Side-chain swaps in a nanobody against a RelE/ParE family toxin

Target, a type II toxin-antitoxin system RelE/ParE family toxin from Pseudomonadota: MTVFVTKEFARFAHKFRLSADRLLRAAAEVMDGRYDADLGGGVFKQRVAREGGGKSGGFRTIVVFRAGDHSFFVHGFAKSDKANVSAKELKALRQLANVLLGFSDVELRTAQGAGELVEVVRNDEEQDG

Starting binder, a 125-residue nanobody: QVQLVESGGGSVQAGGSLRLSCAASGQTDDILAMGWFRQAPGKEREGVAALIKLARFAYYADSVKGRFTVSLDNAKNTVYLQMNSLKPEDTALYYCAATEHISSREINEREFDYWGQGTQVTVSA

Predicted complex (target, then binder):
């Protein structure tokens, strides 16, 4: 399983203290067919509890793209900012999925080298590397 | 109707930098992506870079990867193209474009609905 975040989602995850372990668990749940909503076209909505928050008070909604063994976190929001993904936002997310899920492994690594994608790794693996 | 106004073009020596701007106005709520195209004399117009607004995700033609960066100021409805390490082959008329639809990873002019008038970039040896 390979998990990427966009640079914008990385800022969101840092701001709301969504750890690498939480993101990897969320991606694994989506891969197993466990998600809040299937939005079509490889686009999924999932809720992730933040560190120290309860289910009712600490959730963040995230949008995950999945194709095969790859997952991409591309959008996130708190319930206090908006209730759900609008129809216009969903259209944009599906079009982004068409672009990202069409990338070859070489194209993904190029986007990573350009800073547009960041691979999510566990802290233990970073210490070993 | 969407209007696009480019600015920031000019002349620089090879190795130099320029920053292009494209301000969008009008009915912009349905714009999903903005991009940059260029046309050198005697050549077909080609895609340079595109940005999907919601995720602020940018992607690039192979010829400019690592040298050009697209960014968005959502409050001003303005997209920028930062061009670094410029080469004489980057000389072209640069167009801003916008679309309500994009379906592939290629930066294809057929998918872009709205176009600016262009701004000239000239890179001398």
């Amino acid at each position: 399983m390979t998990v990427f975040v966009t640079k914008e989602f990385a800022r969101f995850a840092h701001k709301f203290r969504l750890s690498a372990d939480r993101l990897l668990r969320a991606a694994a749940e989506v891969m197993d067919g466990r998600y809040d909503a299937d939005l079509g076209g490889g686009v999924f909505k999932q809720r992730v509890a933040r560190e120290g928050g309860g289910k009712s008070g600490g959730f963040r909604t995230i949008v995950v793209f999945r194709a095969g063994d790859h997952s991409f976190f591309v959008h996130g929001f708190a319930k206090s900012d908006k209730a759900n993904v609008s129809a216009k936002e969903l259209k944009a997310l599906r079009q982004l999925a068409n672009v990202l899920l069409g990338f070859s492994d070489v194209e993904l690594r190029t986007a990573q080298g350009a800073g547009e994608l960041v691979e999510v790794v566990r802290n233990d693996e970073e210490q070993d590397g | 109707q969407v209007q696009l106004v480019e600015s920031g073009g000019g002349s620089v020596q090879a190795g130099g930098s320029l920053r292009l701007s494209c301000a969008a106005s009008g009915q912009t709520d349905d714009i999903l992506a903005m991009g940059w195209f260029r046309q050198a004399p005697g050549k077909e117009r080609e895609g340079v870079a595109a940005l999907i607004k919601l995720a602020r995700f940018a992607y690039y033609a192979d010829s400019v990867k690592g040298r050009f960066t697209v960014s968005l100021d959502n409050a001003k409805n303005t997209v920028y193209l930062q061009m670094n390490s410029l080469k004489p082959e980057d000389t072209a008329l640069y167009y801003c474009a916008a679309t309500e639809h994009i379906s592939s990873r290629e930066i294809n002019e057929r998918e872009f609905d709205y176009w600016g008038q262009g701004t000239q970039v000239t890179v001398s040896a």

The site centred on a helical stretch of the target from K88 to G102, bordered by E8, H75, F103, E107, E116 and L117. In the starting model, the binder's CDR1 lay near target K88 to Q95, CDR2 covered L93, L96 and L100, and CDR3 ran from K91 to E107. Residues are numbered sequentially along each chain, without an antibody numbering scheme. All structures and binding effects here were computed, and would need confirming by experiment.

Variant 1. The swap was S to K at position 104 in CDR3, where the serine only grazed target V99. In a word, the predicted effect was neutral, and the starting design remained the running best. The lysine likewise just brushed V99, and binder H101 lost its hydrogen bond to target Q95. Position 104 probably lay too far out for a new charge to find a partner.

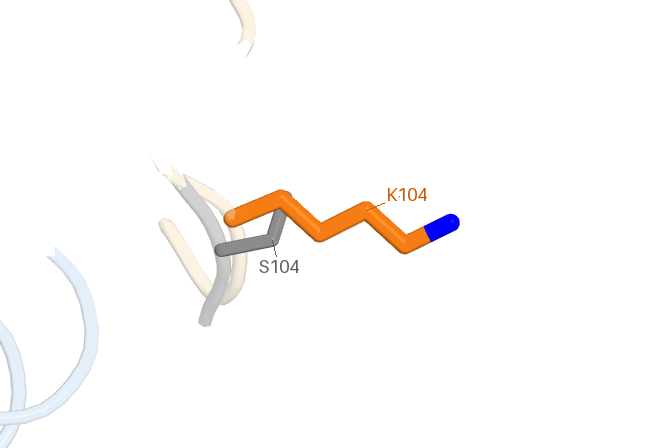
S to K at position 104, with the old side chain gray and the new one orange; target residues, blue in the close-ups, are too distant to be drawn here. Each close-up shows one of several predicted models, with close polar atoms joined by dashes; the text goes by what most predictions agree on, which may be fewer bonds.

Variant 2. Three swaps came together: L to A at position 54 and F to Y at position 57 in CDR2, and I to F at position 102 in CDR3. L54 had rested against target H75, E89, A92 and L93, and F57 against L96, L100, F103, E116 and L117, while I102 made a backbone hydrogen bond to Q95. There was reason to expect much weaker binding, and the variant was dropped. It could not be placed reliably on the target. A hydroxyl among the nonpolar neighbours of position 57 may have been costly, but no swap could be blamed individually.

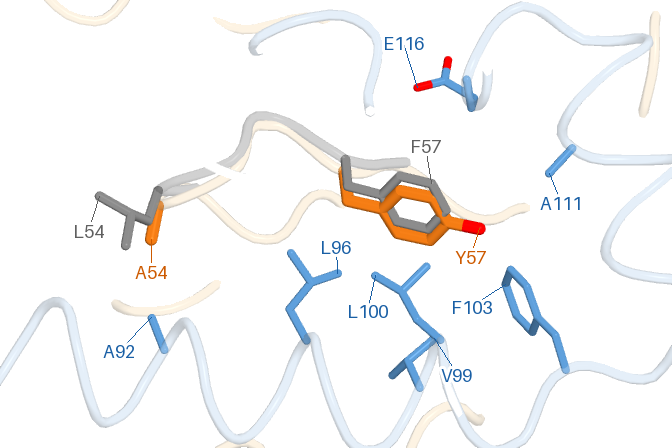
F to Y at position 57 and L to A at position 54, with target residues including A92, L96, L100 and F103.

Variant 3. The swap was A to P at position 55 in CDR2, where the alanine lightly touched target T6, E8, V74 and L96. The models indicated that taking on the proline would improve binding, and this became the running best. P55 settled against target L93 and L96. Binder R56 gained a salt bridge to target E116 and a backbone hydrogen bond to E8, though it approached the like-charged K7, and binder L54 drew away from H75, E89 and A92. Fuller nonpolar contact with the leucines, perhaps with a stiffer loop, was a likely reason.

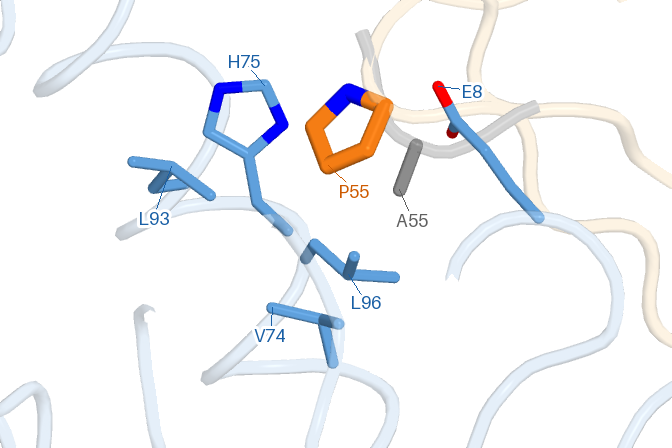
A to P at position 55, with target E8, V74, H75, L93 and L96.

Variant 4. The swaps were A to R at position 58, S to W at position 104 and R to Y at position 105. A58 had touched target E116 and made a backbone hydrogen bond to it, and binder S104 had skimmed N98 and V99. R105 had lain along target V99, G102, F103 and E107, with a hydrogen bond to the G102 backbone and a salt bridge to E107. As far as predicted binding went, the set was severely detrimental and was not kept. No dependable pose emerged. Crowding or the loss of the arginine's polar bonds could have been responsible.

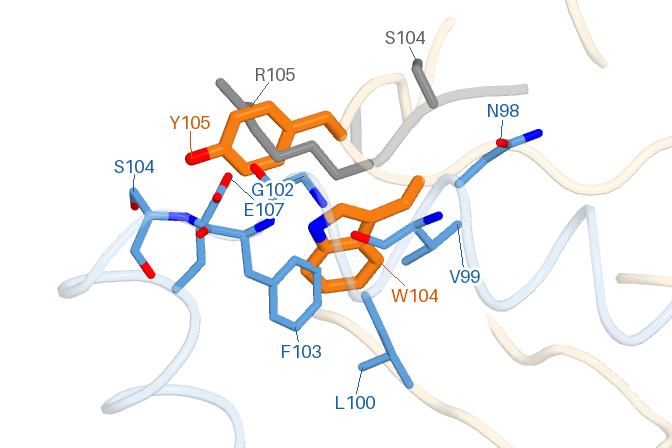
R to Y at position 105 and S to W at position 104, laid onto the earlier pose, with target residues including N98, V99, G102 and E107.

Variant 5. The swaps were I to Y at position 52, Y to W at position 59 and R to I at position 105. I52 had contacted target L96 and V99, Y59 had contacted V99 and F103, and R105 bonded to G102 and E107. When these entered the running best, predicted binding declined sharply, so they were discarded. The binder's position became uncertain. All three residues had bordered V99, where larger rings may not have fitted, and an isoleucine side chain cannot form hydrogen bonds, but these effects were not separated.

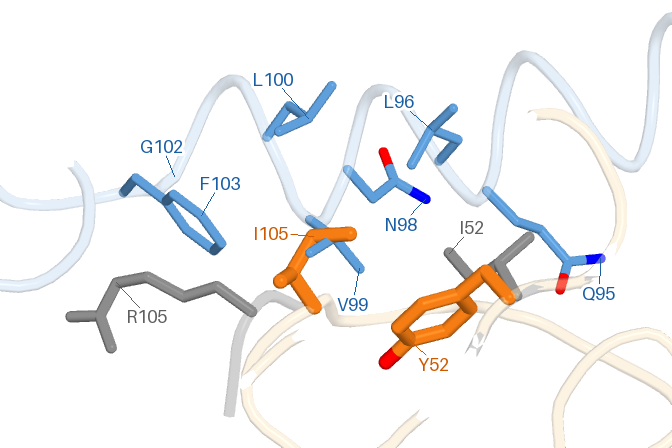
R to I at position 105 and I to Y at position 52, laid onto the earlier pose, with target residues including L96, V99, G102 and F103.

Variant 6. The swap was A to G at position 58 in CDR2, where the alanine touched target E116 and bonded to it through the backbone. Set against the running best, the variant was a predicted equal and was not adopted. G58 kept the hydrogen bond, which suggested that the methyl group was dispensable. Binder R56 lost both its salt bridge to target E116 and its unfavorable approach to K7, changes that may have offset each other.

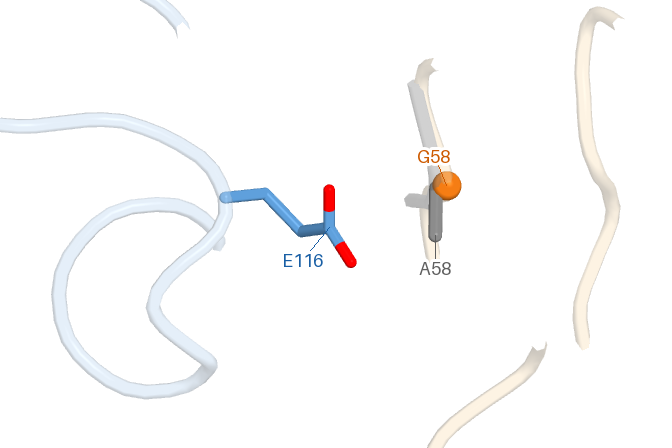
A to G at position 58, with target E116.

Variant 7. The swap was D to P at position 30 in CDR1. The aspartate had formed a salt bridge with target K88 in the starting design but was by now only just in reach of it. The computed outcome, in brief, was far worse, and D30 stayed. The proline had no stable target contact, and the binder shifted. Binder D29 lost a backbone hydrogen bond to target K88, L32 left K91 and I52 left L96, while L54 moved onto L96 and P55 onto L100 and F103. Proline's restricted backbone may have distorted CDR1.

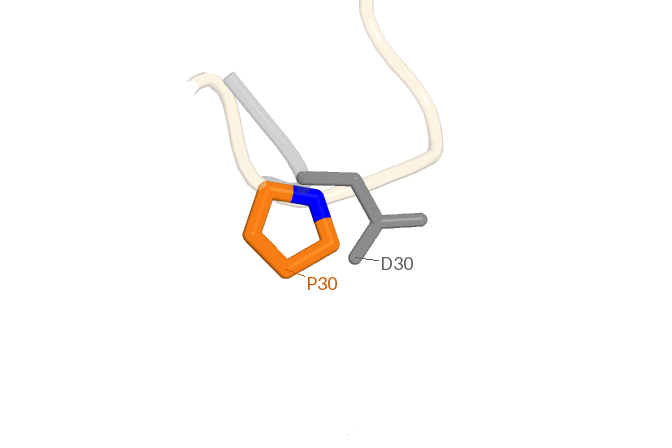
D to P at position 30, with the old binder laid onto the new pose and no target residue near enough to draw.

Variant 8. The swap was R to H at position 105 in CDR3, where the arginine spanned target V99, G102, F103 and E107. There was reason to expect stronger binding, and the histidine joined P55 in the running best. H105 kept those neighbours and the hydrogen bond to the G102 backbone, while a hydrogen bond to E107 replaced the salt bridge. The contacts did not explain the gain, although a compact ring may cost less to immobilize than a flexible arginine.

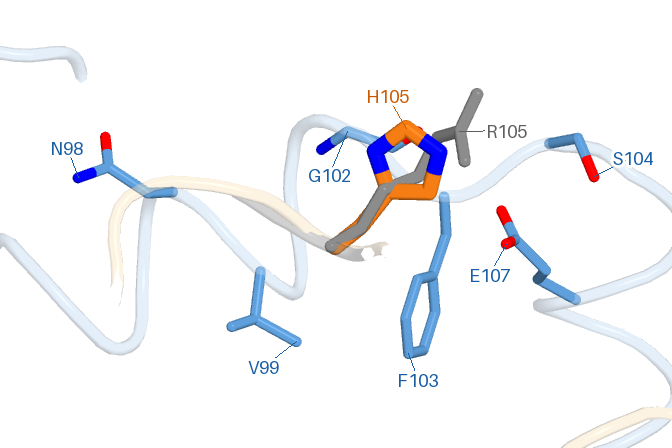
R to H at position 105, with target residues including V99, G102, F103 and E107.

Variant 9. The swap was I to T at position 102 in CDR3, whose backbone bonded to target Q95. The models suggested that accepting it would leave binding about unchanged, and I102 was retained. The threonine made only glancing contact with target Q95 and N98, but binder S103 gained a backbone hydrogen bond to N98, possibly making up for the one lost.

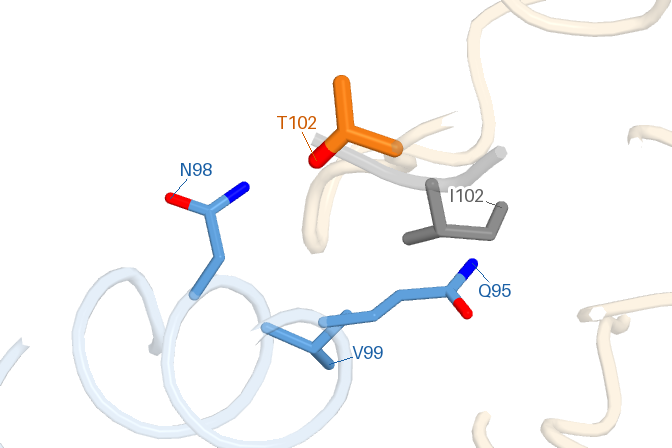
I to T at position 102, with target Q95, N98 and V99.

Variant 10. The swap was S to N at binder position 104, which sat at the fringe of target N98 and V99. For predicted binding it was neutral, and the serine stayed. The asparagine was just as loosely engaged, consistent with a peripheral position.

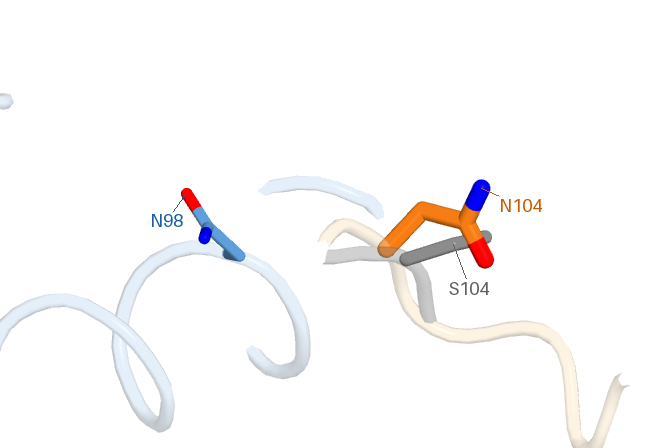
S to N at position 104, with target N98.

Variant 11. The swaps were L to I at position 54, I to A at position 102 and H to R at position 105. L54 had grazed target A92, I102 had bonded to Q95, and H105 had bonded to G102 and E107. With these in the running best, predicted binding declined, and none was kept. I54 still grazed A92. Binder A102 touched Q95 without the hydrogen bond, and I52 also reached Q95. R105 held target V99 and G102 but lost F103 and E107. Undoing the histidine swap plausibly contributed, though the other two may have as well.

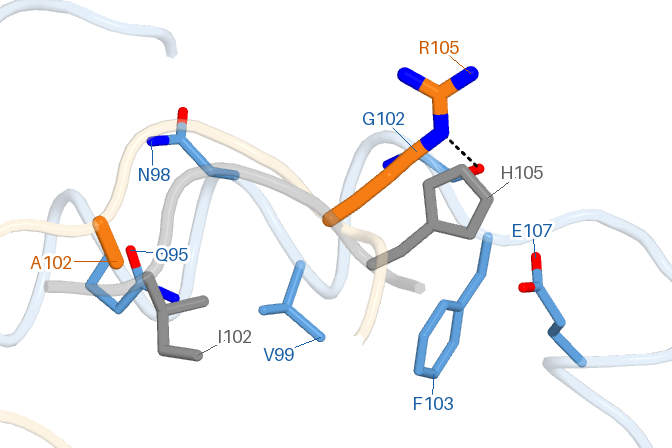
H to R at position 105 and I to A at position 102, with target residues including Q95, G102, F103 and E107.

Variant 12. The swap was L to R at position 54 in CDR2, where the leucine made scant contact with target A92. The variant was a stronger predicted binder than the running best and replaced it. The arginine touched A92 just as lightly, so direct contacts did not account for the gain. Attraction to the nearby target E89 was one possibility.

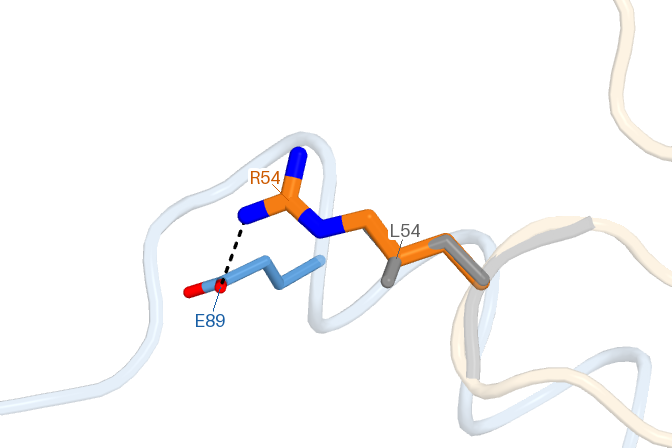
L to R at position 54, with target E89.

Variant 13. The swaps were L to Y at position 32 in CDR1, and P to F at position 55 and A to G at position 58 in CDR2. L32 had lain against target A92 and Q95, P55 against L93 and L96, and A58 against E116. In a word, the prediction was better, and all three were carried forward. Y32 extended its contacts to K91, F55 extended its own to H75 and A92, and G58 kept the backbone bond to E116. Binder R54 closed on target A92 and neared the like-charged K82, and R56 gained a backbone hydrogen bond to K7. Since G58 alone had been neutral earlier, wider coverage by the aromatic rings was the likelier cause, though neither was tested alone.

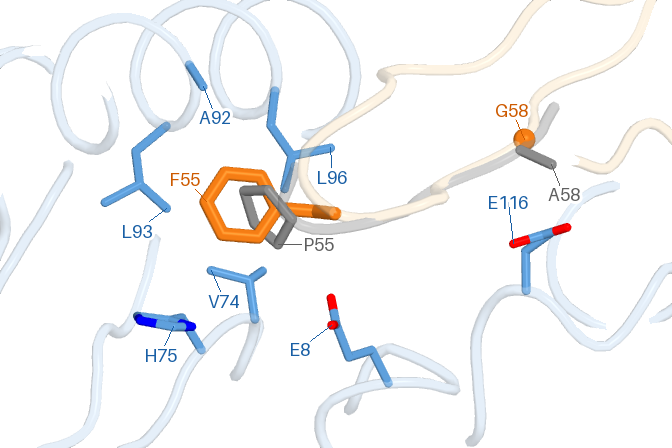
P to F at position 55 and A to G at position 58, with target residues including H75, A92, L93, L96 and E116.

Variant 14. The swap was F to R at position 57 in CDR2, where the ring nestled among target T6, L96, L100, F103, E116 and L117. There was reason to expect far weaker binding, and F57 stayed. Modelling gave no trustworthy arrangement of the complex. The largely nonpolar pocket probably could not accommodate a charge, even with E116 nearby.

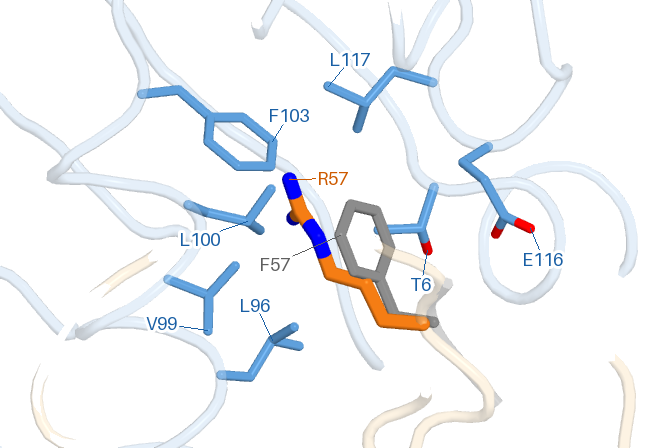
F to R at position 57, laid onto the earlier pose, with target residues including L96, L100, F103 and L117.

Variant 15. The swap was F to N at position 55, where the ring covered target H75, A92, L93 and L96. The models indicated that the change would bring a large loss of binding, and F55 was retained. The binder found no convincing pose. Alanine, proline and phenylalanine had all been accommodated here, so placing a polar amide against the leucines was a likely cause.

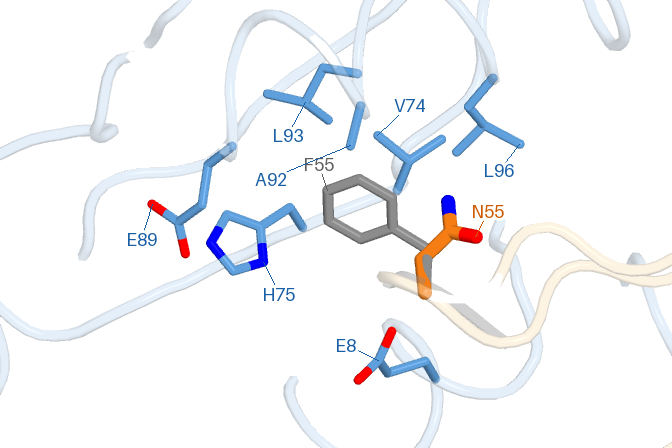
F to N at position 55, laid onto the earlier pose, with target residues including H75, A92, L93 and L96.

The best design overall was variant 13, carrying Y32, R54, F55, G58 and H105. It had a confidently modelled interface and was predicted to bind far better than the starting design.

Final binder: QVQLVESGGGSVQAGGSLRLSCAASGQTDDIYAMGWFRQAPGKEREGVAALIKRFRFGYYADSVKGRFTVSLDNAKNTVYLQMNSLKPEDTALYYCAATEHISSHEINEREFDYWGQGTQVTVSA

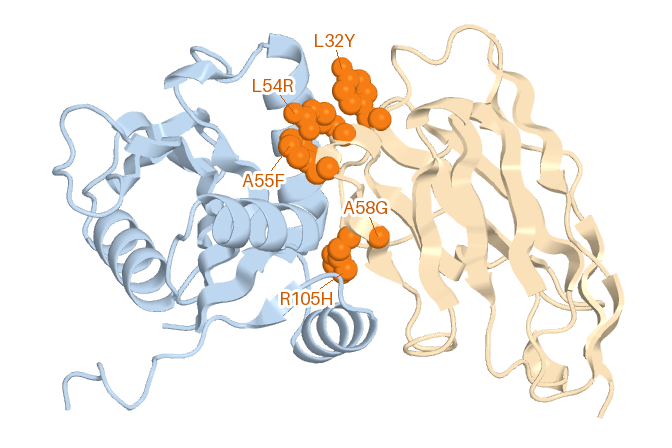
The final complex, with the target pale blue, the binder pale orange and the side chains that differ from the start as orange spheres.

For this target, the predictions favored a nonpolar core in CDR2, with binder F57 among target L96, L100, F103 and L117, and F55 over H75, A92, L93 and L96. Binder I52 and Y59 flanked this core, against L96 and against V99 and F103 respectively, and Y32 covered K91, A92 and Q95. At the edges, the models preferred arginine at binder position 54, which formed a salt bridge with target E89 in the final complex, and histidine at 105, hydrogen-bonded to the backbone of target G102. Binder positions 58 and 102 contributed backbone hydrogen bonds, to E116 and to Q95 and N98, and tolerated glycine and threonine respectively, while 104 accepted different polar residues with little effect. The predictions argued against a charge at 57, a small polar side chain at 55 and proline at 30, and suggested caution in adding several bulky residues at once around target V99.